A nanobody against a family 43 glycosylhydrolase

Our target was a family 43 glycosylhydrolase from Alteromonadales, possibly a single domain of the enzyme. The site was a patch of strands and loops, mixing exposed backbone with hydrophobic and charged side chains.

Here is the target sequence: MPVVKMVMAKVIEAPAIVYRDGYYYLFVSVGSCCRGVDSTYTIRFGRATQITGPYLDQNGVNMMNDGGSILDAGNTVWIGPSGQDLFGTGNIVRHAYDANDNGTPKLLISDLNWQNGWPKY

And here is the starting nanobody: EVQLVESGGGLVQAGGSLRLSCAASGSISRIVRIGWYRQAPGKQRVVVASITENGDISYSNSVKGRFTISRDNAKNTVYLQMNSLKPEDTAVYYCWLLDFYVNSYWGQGTQVTVSS

Structure prediction before any mutation:
């Protein structure tokens, strides 16, 4: 069988939707198993003109078809960001594992900025 | 399947420099985050430096200002320039990447030993 089925992360969770300037923006956590510093979670997004979709990323790729732009892939301190929710369009809350505290989960709140109709930190 | 091969480790005097390289090969999917971890004797593996697909670079506090991570996208290679090395930098350094499909890959590691 020549078809390779790309397995999206086993877990897509914590959907959050906000409306801004004619678009619905969907944020999801995508990852696999593992807590702490071994976490592979990232926060991803797309937008749609209808709440039911289709949700397309910054390159126009459908999130149902291997699409999704990356908001947060973690850094050297905060591993596996996930479980996000938004307060309006200005703030995002999520948890991540603290690499400087043996992978202990911590709650993080950040400003969410918007450039050319897309969110970023 | 992706293979990561590190090179550039070795023995160096304190205050010296080393440059690590990590070449990624195989069926490489969209890379979301790539970087360097290290594991000192008797300690847990910790992240040292990373680059995301958005170009965001981060360093652990213990190496900030001394280490520089860079990437050559055309060659699927990531580098770690290590300056002002200290004995506490002695560790096995591992290259690591995370792709869009949540696959993570590790290199075999390269030993860096910093003598005083």
């Amino acid at each position: 069988m020549p078809v390779v089925k790309m397995v999206m992360a086993k877990v897509i969770e914590a959907p959050a939707i906000v409306y801004r300037d004619g678009y619905y923006y969907l944020f999801v956590s995508v990852g696999s198993c593992c807590r702490g510093v071994d976490s592979t979670y990232t926060i991803r997004f797309g937008r749609a003109t209808q709440i039911t979709g289709p949700y397309l990323d910054q390159n126009g790729v459908n999130m149902m078809n291997d699409g999704g732009s990356i908001l947060d892939a973690g850094n050297t301190v905060w591993i596996g960001p996930s479980g996000q929710d938004l307060f309006g369009t200005g703030n995002i809350v999520r948890h991540a594992y603290d690499a400087n505290d043996n992978g202990t989960p911590k709650l993080l709140i950040s400003d969410l900025n918007w450039q050319n109709g897309w969110p970023k930190y | 399947e992706v293979q990561l091969v590190e090179s550039g480790g070795g023995l160096v005097q304190a205050g010296g420099s080393l440059r690590l390289s990590c070449a990624a090969s195989g069926s490489i999917s969209r890379i979301v985050r790539i970087g360097w971890y290290r594991q000192a004797p008797g300690k847990q593996r910790v992240v040292v430096a990373s680059i995301t697909e958005n170009g965001d670079i981060s360093y652990s506090n213990s190496v900030k200002g001394r280490f520089t991570i860079s990437r050559d996208n055309a060659k699927n290679t990531v580098y770690l320039q290590m300056n002002s090395l200290k004995p506490e930098d002695t560790a096995v350094y591992y290259c690591w990447l995370l792709d869009f499909y949540v696959n993570s890959y590790w290199g075999q590691g390269t030993q860096v030993t910093v003598s005083s």

Both chains are numbered sequentially, without an antibody numbering scheme. Every structure and outcome here reflects a computer prediction, and none was measured at the bench.

At the start, the binder's CDR3 set Phe100 against target Met8, Arg44, Ile70 and the Asp66–Gly68 loop. In CDR1, Arg30 hydrogen-bonded to the backbone of target Gly68 and Val32 rested on target Ile70, while CDR2 reached target Thr76. Each candidate was built from the current lead, initially this design.

We began with S50Q/T52V/Y59L/F100W, and the modelled interaction got stronger. Binder Ser50 and Thr52 had only grazed the target. Now Gln50 hydrogen-bonded to the backbone of target Gly74 and lay against Asn75, while Val52 made a nonpolar contact with target Ala73. Leu59 kept the backbone bond to target Thr76. Trp100 gave up target Met8 but bonded to the Asp66 backbone, which an indole NH can do and a phenyl ring cannot. Binder Arg33 also switched its bond from target Asn75 to Ala73. All four substitutions entered the current lead, sharing the credit.

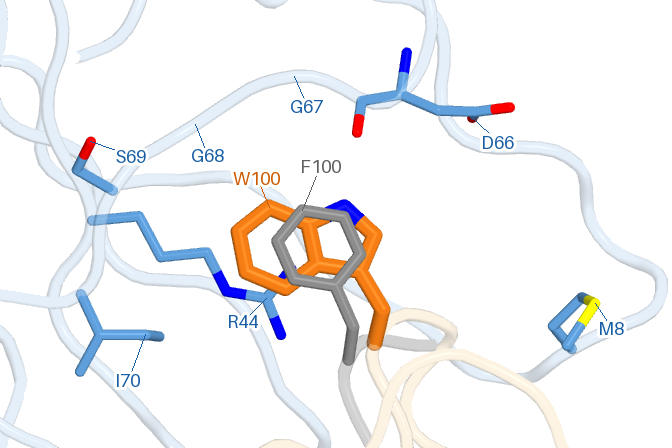
Binder F100W is shown with the old side chain in gray, the new one in orange, and target residues, including Met8, Arg44, Asp66 and Ile70, in blue. Throughout, dashed lines are the polar contacts of just the one model drawn; the description keeps to bonds found in a majority of the models.

Next came R30S, which made the modelled interaction much weaker. The long arginine in CDR1 had reached the backbone of target Gly68, and with serine the binder could not be placed reliably. Serine was probably too short to make that hydrogen bond.

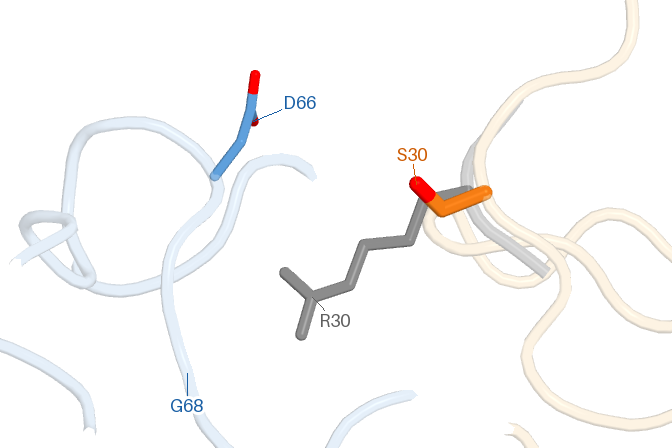
Binder R30S is shown beside target Asp66 and Gly68.

With V32S/V52L, the modelled interaction weakened sharply. The two binder valines had rested on target Ile70 and Ala73, respectively, and no trustworthy pose emerged without them. Serine may have removed hydrophobic contact, or leucine may have crowded the alanine.

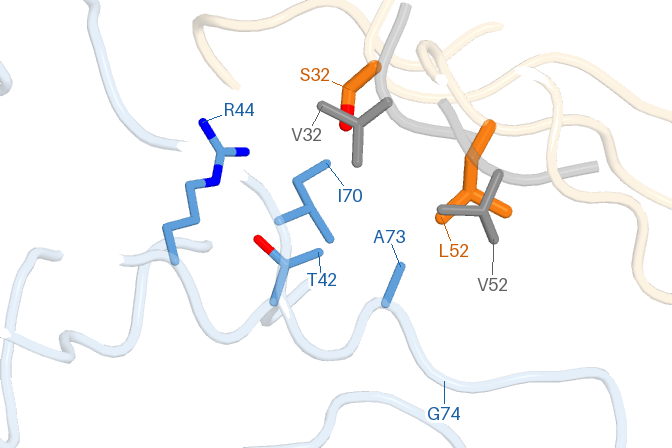
Binder V32S/V52L appears with target Thr42, Arg44, Ile70, Ala73 and Gly74.

The candidate V32P/Y101W gave a far weaker modelled interaction. Binder Val32 had covered target Ile70, and Tyr101 had both touched and hydrogen-bonded to target Asp66. The new arrangement was uncertain. Proline could have distorted CDR1, and tryptophan lacks tyrosine's hydroxyl, a good partner for aspartate.

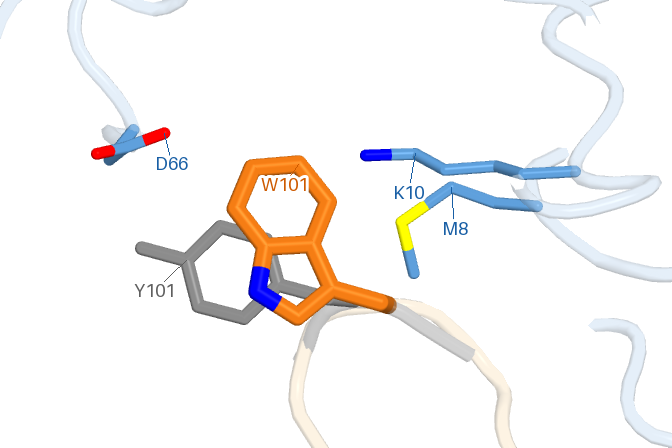
Binder Y101W is laid onto the earlier design's pose, near target Met8, Lys10 and Asp66.

Then L59Y/W100F restored two starting residues, and the modelled interaction got weaker. Binder position 59 bonded to target Thr76 through its backbone either way. Phe100 stayed against target Arg44 but lacked tryptophan's bond to the Asp66 backbone and its contact with Ile70. That points to position 100, although the pair was never separated.

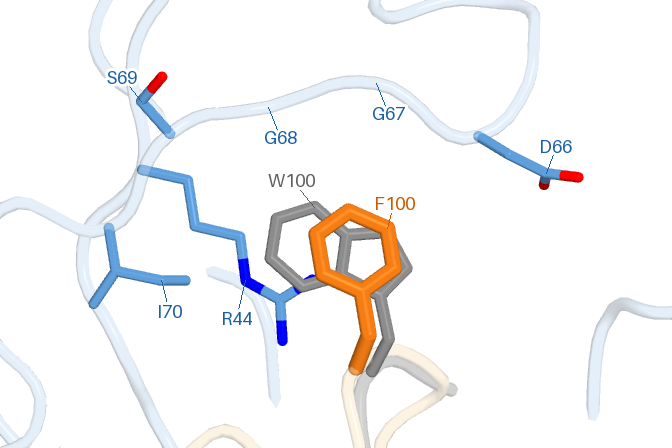
Binder W100F is shown among target Arg44 and Asp66 through Ile70.

After D99P, in CDR3, the modelled interaction became much weaker. Aspartate had only brushed target Arg44, proline made no consistent contact, and binder Val52 and Glu53 actually gained contact with target Ile70. The contacts don't explain this result. Perhaps proline constrained the backbone that presented the neighbouring Trp100.

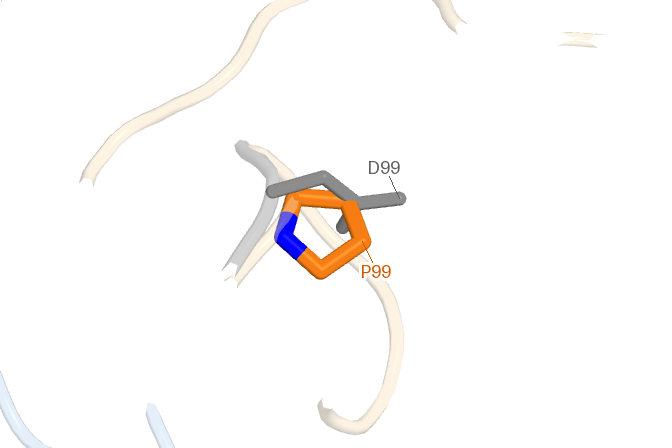
Binder D99P is shown with no target residue near enough to draw.

E53Q/L98F left the modelled interaction far weaker, with no dependable pose. Binder Glu53 had hardly met target Ile70, whereas Leu98 had sat against target Thr40. A rigid ring might fit there less well than leucine, but the lost charge at position 53 could also have mattered.

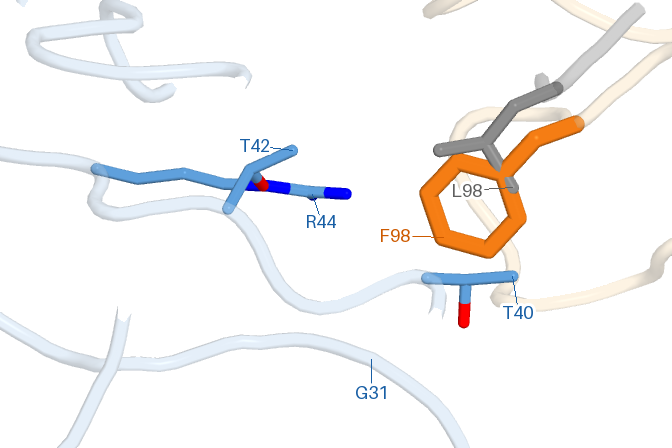
Binder L98F appears with target Gly31, Thr40, Thr42 and Arg44.

For E53I/W100E, the modelled interaction got much weaker, and the binder's position was unresolved. Binder Glu53 had been marginal, but Trp100 had spread across target Arg44, Gly67, Gly68 and Ile70. Losing that broad ring seems the likelier cause, though this pair alone couldn't establish it.

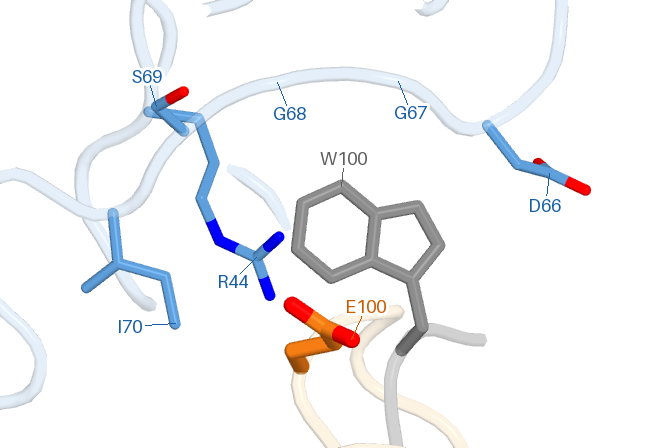
Binder W100E is drawn with target Arg44 and Asp66 through Ile70.

Combining R30S/W100Y greatly weakened the modelled interaction. Binder Arg30 and Trp100 had bonded to the backbone of the same target loop, at Gly68 and Asp66, and no convincing complex was predicted without them. R30S had been very costly alone, so we learned little about tyrosine.

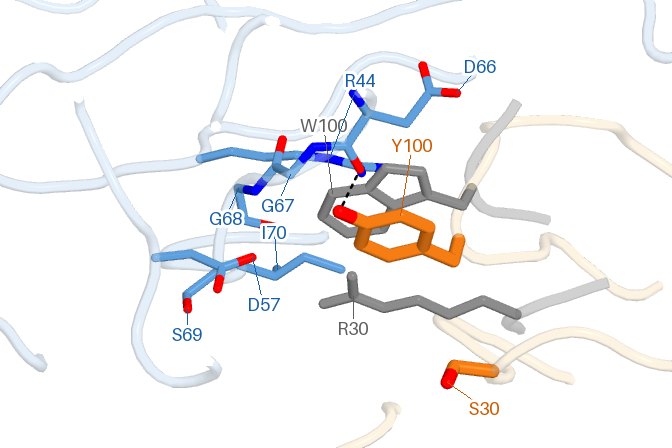
Binder R30S/W100Y appears with target Arg44, Asp57 and Asp66 through Ile70.

With R33I/S104Y, the modelled interaction grew stronger. In CDR1, Ile33 traded arginine's bond to the backbone of target Ala73 for nonpolar contact with that residue. In CDR3, Ser104 had scarcely reached target Thr40, while the larger Tyr104 lay against both Thr40 and Met6. The added packing plausibly helped, though neither substitution was tested alone. This became the current lead.

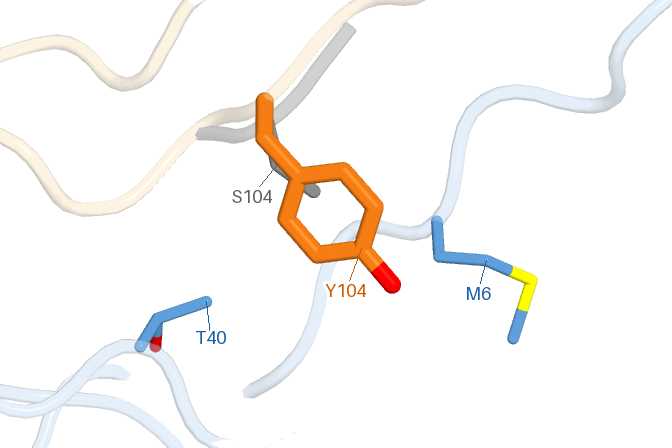
Binder S104Y is shown beside target Met6 and Thr40.

The next candidate carried S58W/L98H/W100E/Y104M, and its modelled interaction was far weaker. Binder Ser58 had hydrogen-bonded to target Thr76, Leu98 and Tyr104 had shared target Thr40, and Trp100 had covered the patch beside target Arg44. With so much changed and no reliable structure, we couldn't divide the blame.

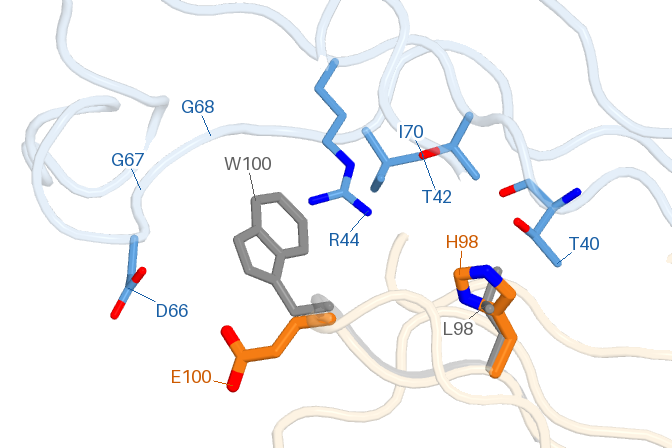
Binder L98H/W100E is laid onto the earlier design's pose, with target residues including Thr40, Arg44, Asp66 and Ile70.

On its own, W100E made the modelled interaction much weaker and left no credible pose. This substitution was therefore enough to do major damage. Glutamate could supply neither tryptophan's flat surface nor its hydrogen-bond donor. Target Arg44 might look like a salt-bridge partner, but target Asp66 lay close by and may have repelled another acid.

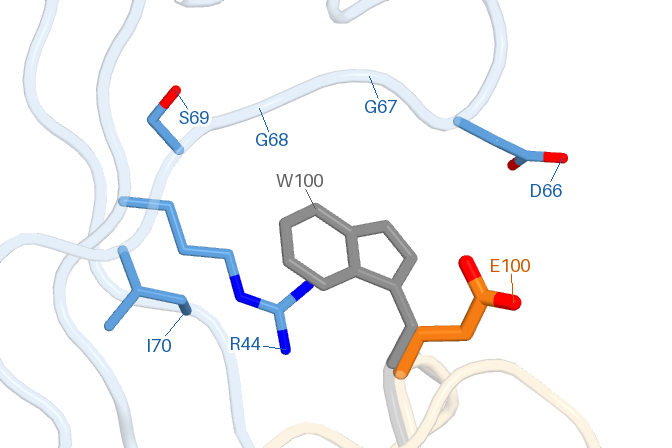
Binder W100E is laid onto the earlier design's pose, beside target Arg44 and Asp66 through Ile70.

Over in CDR2, S58Y weakened the modelled interaction considerably. Tyrosine kept serine's contact with target Asn75 but lost the hydrogen bonds to the backbone and side chain of Thr76. Both residues carry a hydroxyl, but tyrosine presumably held it too far out.

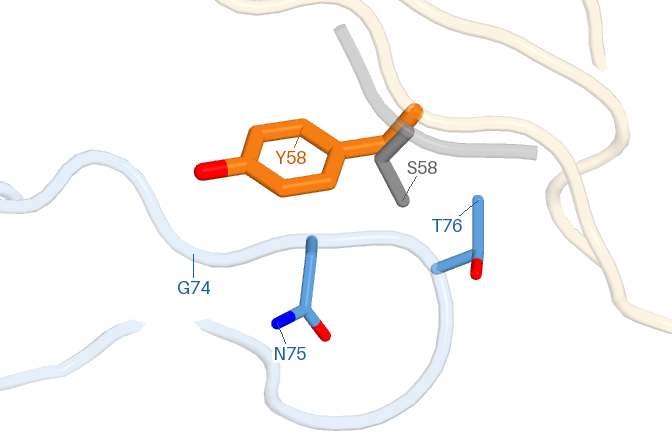
Binder S58Y appears with target Gly74, Asn75 and Thr76.

V52A/W100Y produced a much weaker modelled interaction. Binder Ala52 hardly reached target Ala73, where valine had fitted closely. Tyr100 stayed on target Arg44, but lost Ile70 and bonded to the backbone of Gly67 instead of Asp66. Both smaller side chains gave up nonpolar contact, and either loss could have contributed.

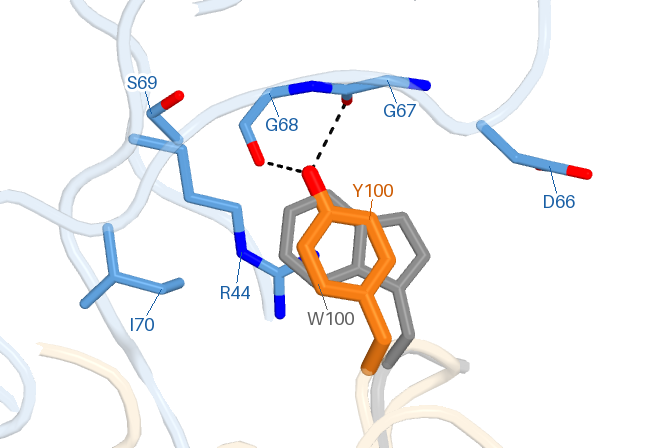
Binder W100Y is shown among target Arg44 and Asp66 through Ile70.

Back in CDR1, I33K made the modelled interaction stronger. Isoleucine had leaned on target Ala73, whereas lysine hydrogen-bonded to its backbone, so a flexible donor seems to have suited this spot better. Arginine had made such a bond too, but was never directly compared with lysine. The gain came even though binder Ser58 lost a bond to target Thr76 and Tyr104 left target Met6. Lys33 joined the current lead.

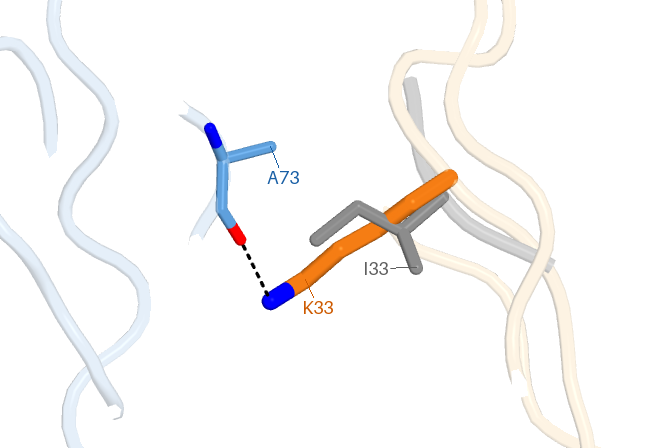
Binder I33K is shown beside target Ala73.

With S58N/L98F/Y101L/Y105D, the modelled interaction got far weaker. Binder Asn58 and Phe98 preserved the contacts with target Asn75 and Thr40. However, Leu101 lost tyrosine's hold on target Asp66 and only skimmed Lys10, while Asp105 gave up the packing against target Val4. Binder Trp100 also lost its backbone bond to target Arg44. These losses suggest a loosened CDR3, without identifying one responsible substitution.

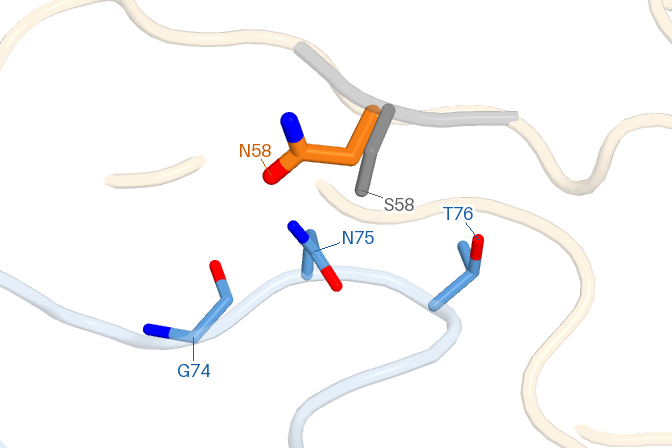
Binder S58N appears with target Gly74, Asn75 and Thr76.

The best design overall was thus the lead produced by I33K, carrying R33K/S50Q/T52V/Y59L/F100W/S104Y relative to the start. Its modelled interaction was far stronger than the starting nanobody's, and its interface was predicted with confidence.

Here is its sequence: EVQLVESGGGLVQAGGSLRLSCAASGSISRIVKIGWYRQAPGKQRVVVAQIVENGDISLSNSVKGRFTISRDNAKNTVYLQMNSLKPEDTAVYYCWLLDWYVNYYWGQGTQVTVSS

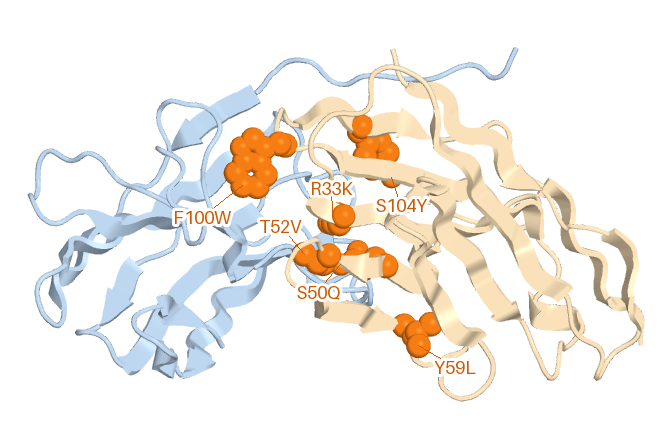
The whole final complex is shown with the target in pale blue, the binder in pale orange, and side chains that differ from the start as orange spheres.

So what did this target want from a binder? In CDR3, the predictions favored tryptophan at position 100, a broad ring that covered target Arg44, Gly67, Gly68 and Ile70 while donating a hydrogen bond to the Asp66 backbone. Around it, the best design kept Tyr101 on target Asp66, Leu98 on target Thr40 and Tyr105 on target Val4, although these were only changed in combinations. Binder Tyr104 made no clear contact in the end, so its value remained uncertain.

Elsewhere, the predictions favored long donors reaching exposed target backbone: binder Arg30 to Gly68, Lys33 to Ala73 and, less certainly, Gln50 to Gly74. Compact hydrophobic valines at binder positions 32 and 52 appeared to suit target Ile70 and Ala73, and a small serine was preferred to tyrosine at 58. Along with that tyrosine, the clearest things to avoid for predicted binding were a short serine at 30, proline at 99 and glutamate at 100.